User: A tryptophan sits on a strand beside an otherwise helical site on my target, a plasmid stabilization system protein from Planctomycetota.

Target: MDYKLIWSPDALTDIEAIGDYISRDSAFYAESTVLKIYESPQSLVNFPKQGRVIPEIGNQNIRELFVFQYRIIYEIKCDEIHILTVIHGKRLLERDQI

Starting nanobody: EVQLVESGGGLVQPGGSLRLSCAASGVTSTTIRMGWFRQAPGKGREFVATHSDVRGRVRTNYADSVKGRFTISRDNAGNSVYLQMNSLRAEDTAVYYCLFVTASSGGGYIVYPYWGQGTQVTVSS

How do they meet?

Expert: Nanobody Y109 in CDR3 makes a backbone hydrogen bond with that tryptophan, target W7. Nanobody R33, R57 and R59 face the target's acidic E16, D20 and E31, while F37, L99 and W115 meet target L35. Numbering is sequential along each chain, not by an antibody scheme. All structures and binding effects here are computed, not measured.

User: Is the effect of R55I on affinity positive, negative or null?

Expert: Null, as predicted against the starting sequence, which remains the working design. This CDR2 position trades a hydrogen bond to target T13 for nonpolar contact with L12, keeping P9. The exchange may roughly balance.

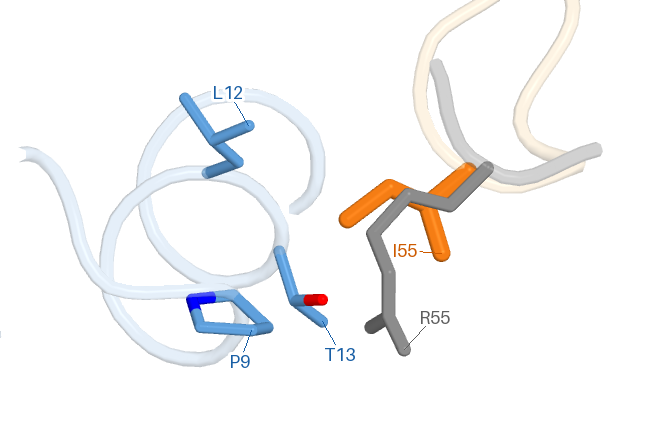
R55I with target P9, L12 and T13, the old side chain gray, the new one orange and target residues blue. Here and below, any dashes link polar atoms that lie close in one sampled model; the text goes by what most predictions agree on, which may be fewer bonds.

User: I only have budget for improvements. Does V111S qualify?

Expert: It doesn't; predicted binding is flat. In CDR3, valine touches target W7 and Y38 and its backbone bonds to Q42, whereas serine has no lasting partner. New contacts elsewhere, including nanobody R55's salt bridge to target D10, may compensate.

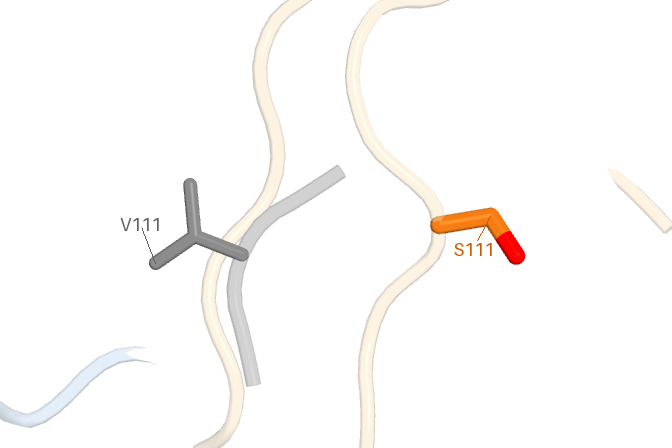
V111S, with the old binder laid onto the new pose and no target residue close enough to draw.

User: Is S105P better, worse or the same?

Expert: Better in the predictions, so it joins the working design. Neither residue holds on to the target. Proline restricts the backbone and may steady CDR3, but the contacts offer no direct explanation.

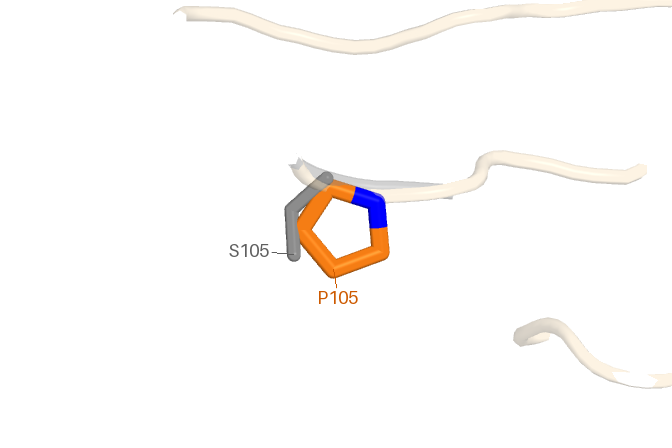
S105P, with no target residue close enough to draw.

User: Which way does Y109Q shift affinity?

Expert: Downward, by prediction. Glutamine keeps the backbone bond to target W7 but loses the ring's contacts with P9 and L12. Other contacts shift too, so the cause is uncertain.

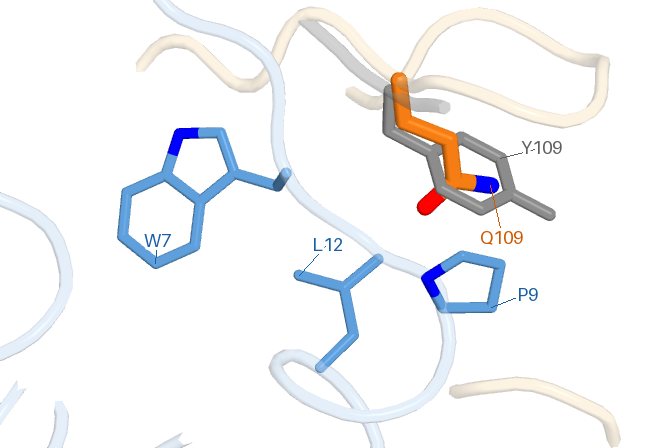
Y109Q with target W7, P9 and L12.

User: Does R33H make the binder stick better?

Expert: No, modelled binding stays roughly where it was. This CDR1 position gives up salt bridges to target E16 and E31 and contact with V34, touching Y38 instead. Its charge seems dispensable, perhaps because nanobody R59 serves the same glutamates.

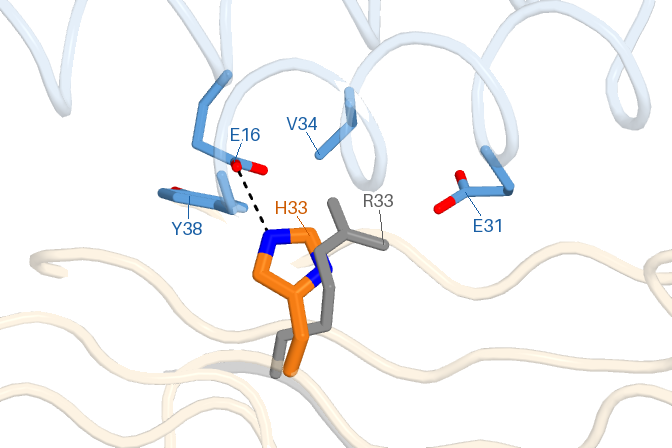
R33H with target E16, E31, V34 and Y38.

User: What is the effect of Y109M?

Expert: Negative for predicted affinity. Methionine retains the backbone bond and the contacts with target P9 and L12, and also lies against W7. The contacts don't explain the drop.

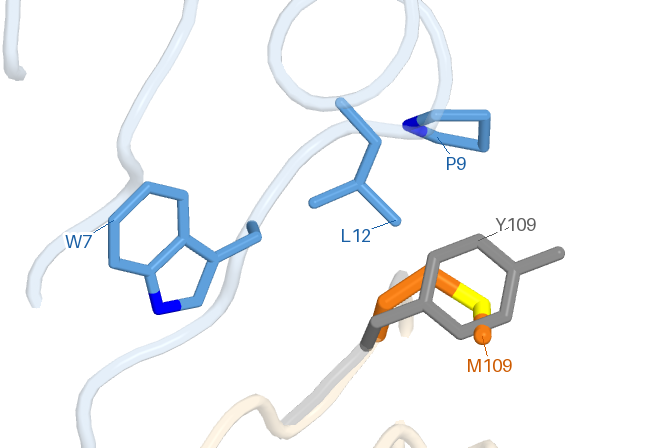
Y109M with target W7, P9 and L12.

User: Does T50N earn a place in my budget?

Expert: It doesn't; computed binding goes down. Both residues touch and hydrogen-bond to target E31 from CDR2. Peripheral losses, such as nanobody I32's contact with target Y38, suggest a subtle change in fit.

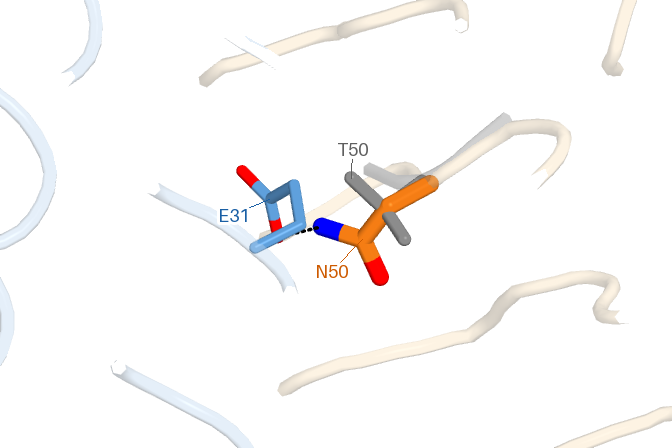
T50N with target E31.

User: How does Y109K compare with the working design?

Expert: Worse, the predictions say. Lysine keeps the backbone bond and touches target W7 and L12, but loses P9. A long, flexible side chain may suit this nonpolar patch less well than a ring.

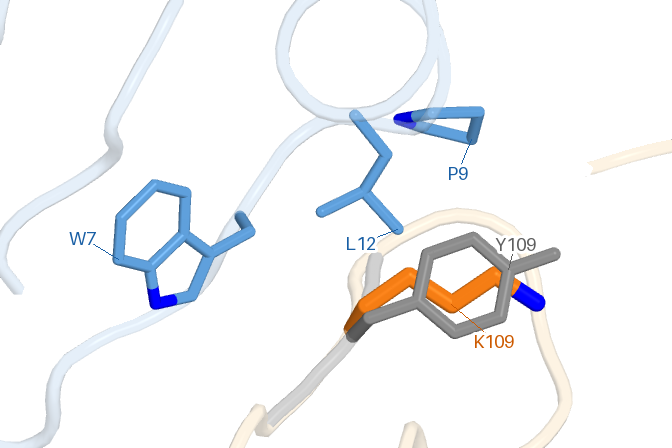
Y109K with target W7, P9 and L12.

User: Predict the direction for I32N+R59Y+P113A.

Expert: Downward; affinity likely drops. Tyrosine merely rests against target D20, where R59 in CDR2 formed salt bridges with E16, D20 and E31. N32 in CDR1 only grazes target L12 and Y38, and A113 in CDR3 lets go of E39 and Q42. Losing charge pairing is a plausible cause, but no substitution is isolated.

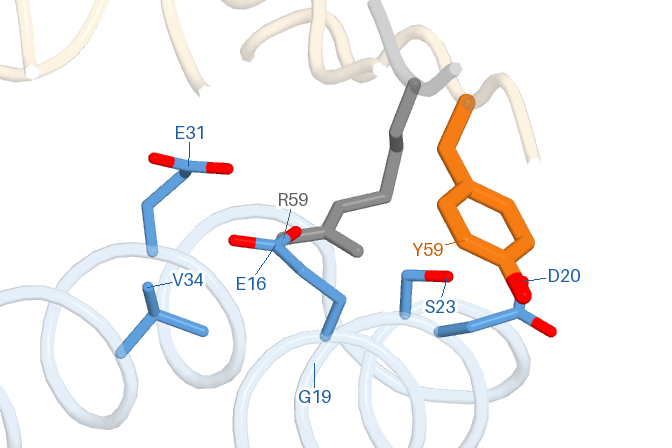
R59Y with target E16, G19, D20, S23, E31 and V34.

User: Does I32Q+R33F+Y112M improve binding?

Expert: No, predicted binding is far worse. The original residues reach target Y38 from position 32, E16, E31 and V34 from 33, and Q42 from 112 in CDR3. The variant cannot be placed reliably, so its contacts and the cause are unknown.

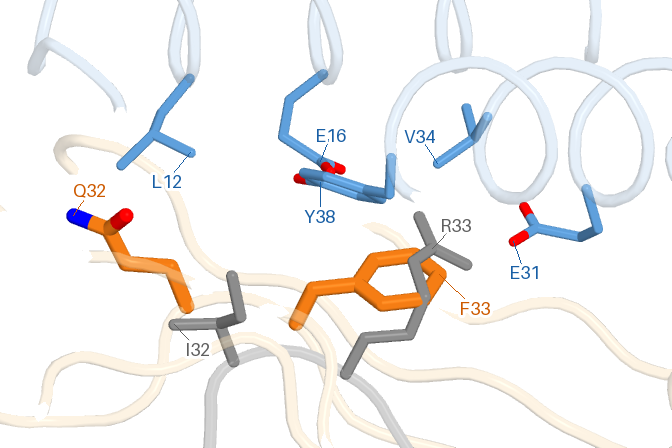
R33F and I32Q with target L12, E16, E31, V34 and Y38.

User: Is I32P+T50R+Y112Q positive, negative or null?

Expert: Null, by prediction. R50 turns a hydrogen bond with target E31 into a salt bridge, while P32 leaves target Y38 and Q112 just brushes Q42. Gains and losses may cancel.

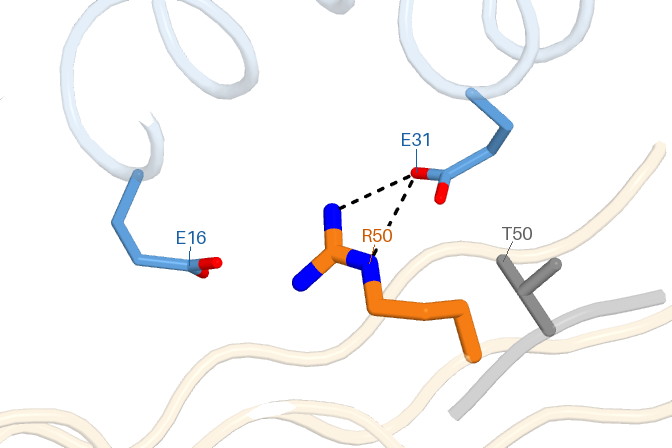
T50R with target E16 and E31.

User: Does P113I qualify as an improvement?

Expert: It qualifies; predicted binding goes up, and it enters the working design. Proline touches target E39 and Q42, while isoleucine touches Y38 and E39. Branched nonpolar bulk against the tyrosine ring may outweigh the hydrogen bonds that nanobody V111 and W115 lose to target Q42 and E39.

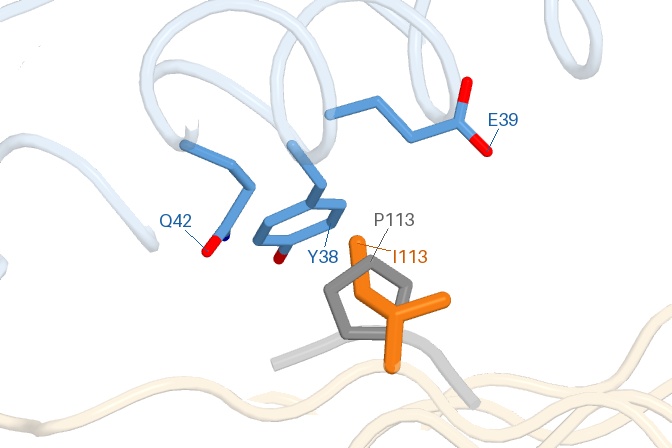
P113I with target Y38, E39 and Q42.

User: Is Y109S better, worse or the same?

Expert: The same in the predictions, so tyrosine stays. Serine keeps only the backbone bond to target W7, so touching P9 and L12 appears optional here. A small residue may be easier to accommodate than a long, flexible one, though the working design has also changed since those rounds.

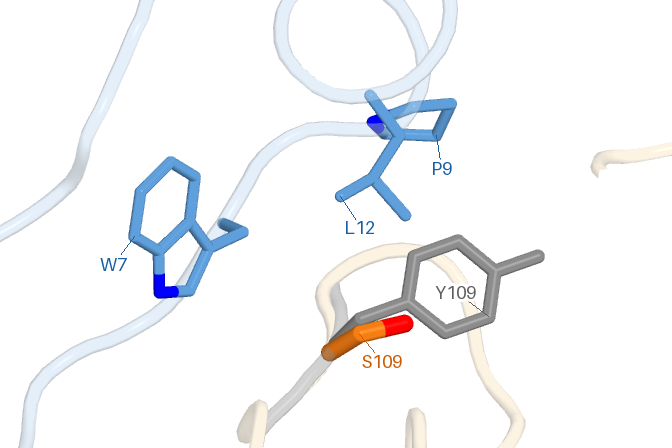
Y109S with target W7, P9 and L12.

User: Which way does G107D+Y112N+I113F move affinity?

Expert: Neither way; it is likely unchanged. In CDR3, position 107 loses a faint touch on target I6 and H82, and 112 is unengaged before and after. F113 keeps target Y38 and trades E39 for L35, which may preserve the nonpolar fit.

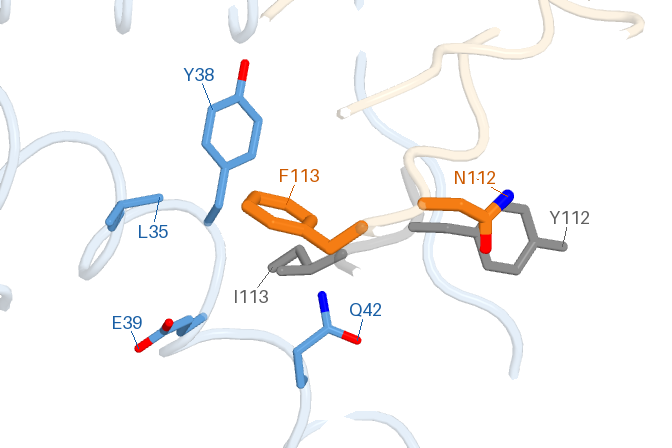
I113F and Y112N with target L35, Y38, E39 and Q42.

User: Does R33K+R57L+I110P make it stick better?

Expert: No, modelled binding is far worse. K33 still pairs with target E16 and E31 but loses V34. L57 in CDR2 cannot keep arginine's salt bridge to target D20, and nanobody R59 loses its own. P110, like isoleucine, only skims the target strand, but neighboring Y109 slips off target P9 and L12. Leaving D20 unpaired or distorting CDR3 could each contribute.

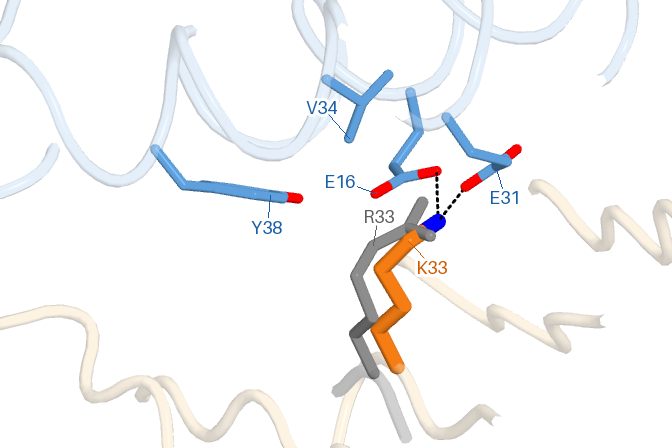
R33K with target E16, E31, V34 and Y38.

User: What is the effect of R33K alone?

Expert: Null for predicted affinity. Lysine pairs with target E31 but loses E16 and V34. The previous round's large drop therefore probably involves R57L, I110P or the combination.

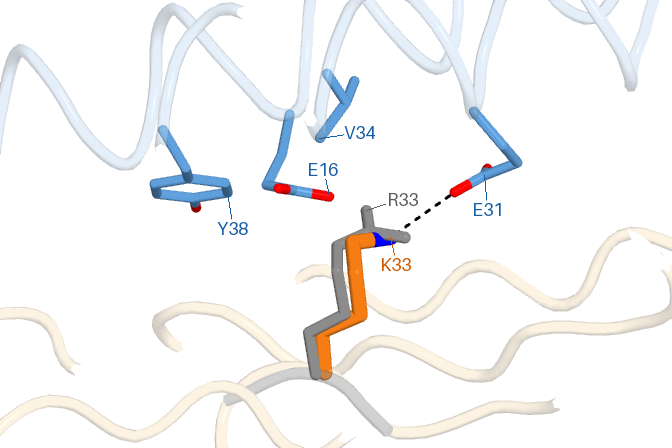
R33K alone with target E16, E31, V34 and Y38.

User: Is R33Y+V101I+G106S worth my budget?

Expert: It is; computed binding goes up, and all three join the working design. Y33 replaces arginine's salt bridges with a hydrogen bond to target E31 and lies against E31 and V34. In CDR3, I101 reaches target Y38, which valine misses, while position 106 stays marginal near target I6. Fuller packing may explain the gain, but the credit cannot be divided.

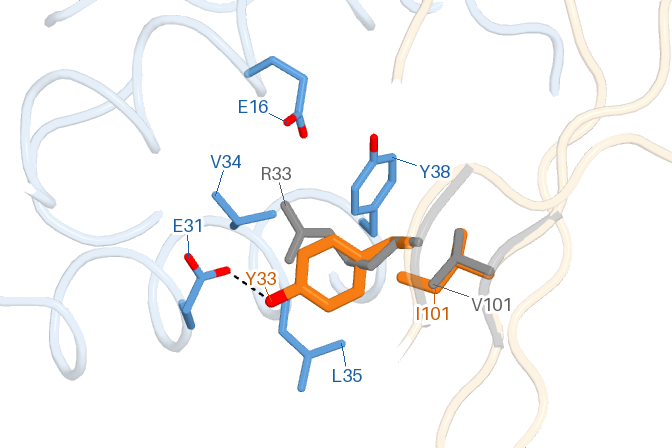
R33Y and V101I with target E16, E31, V34, L35 and Y38.

User: How does L99E+I110L+I113L compare?

Expert: Far worse, by prediction, with no trustworthy arrangement of the complex. In the working design's CDR3, L99 meets target L35, I110 meets K4, and I113 meets Y38, E39 and Q42. A charge beside nonpolar L35 could be costly, but that is an inference from a combined change.

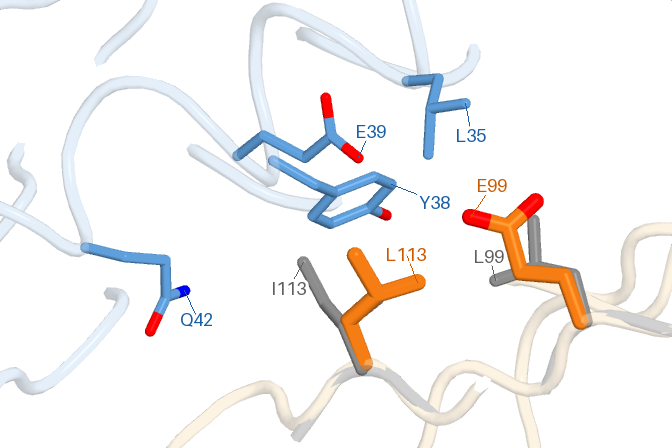
I113L and L99E with target L35, Y38, E39 and Q42, the variant laid onto the earlier design's pose.

User: Which design is best overall, and what does this target want?

Expert: The best carries R33Y+V101I+S105P+G106S+P113I. It is predicted to bind far better than the start, with a confidently modelled interface.

Final sequence: EVQLVESGGGLVQPGGSLRLSCAASGVTSTTIYMGWFRQAPGKGREFVATHSDVRGRVRTNYADSVKGRFTISRDNAGNSVYLQMNSLRAEDTAVYYCLFITASPSGGYIVYIYWGQGTQVTVSS

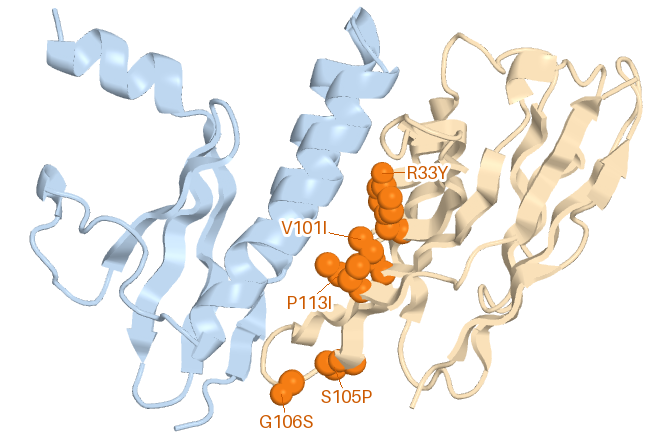
The final complex, target pale blue and binder pale orange, with side chains that differ from the start as orange spheres.

The predictions favor keeping nanobody R57 and R59 against the target's acidic E16, D20 and E31, although the evidence comes from combined substitutions. Position 33 needs no charge, and the best design has tyrosine there. Around target L35 and Y38, they favor nonpolar side chains: F37, L99 and W115 at the leucine, and I101 and especially I113 at the tyrosine. They also favor proline at 105, away from the interface.

Position 109 supplies a backbone bond to target W7, with tyrosine retained and serine tolerated. The predictions argue against glutamine, methionine or lysine there, against asparagine at 50 and, less certainly, against leaving target D20 unpaired or placing a charge beside L35.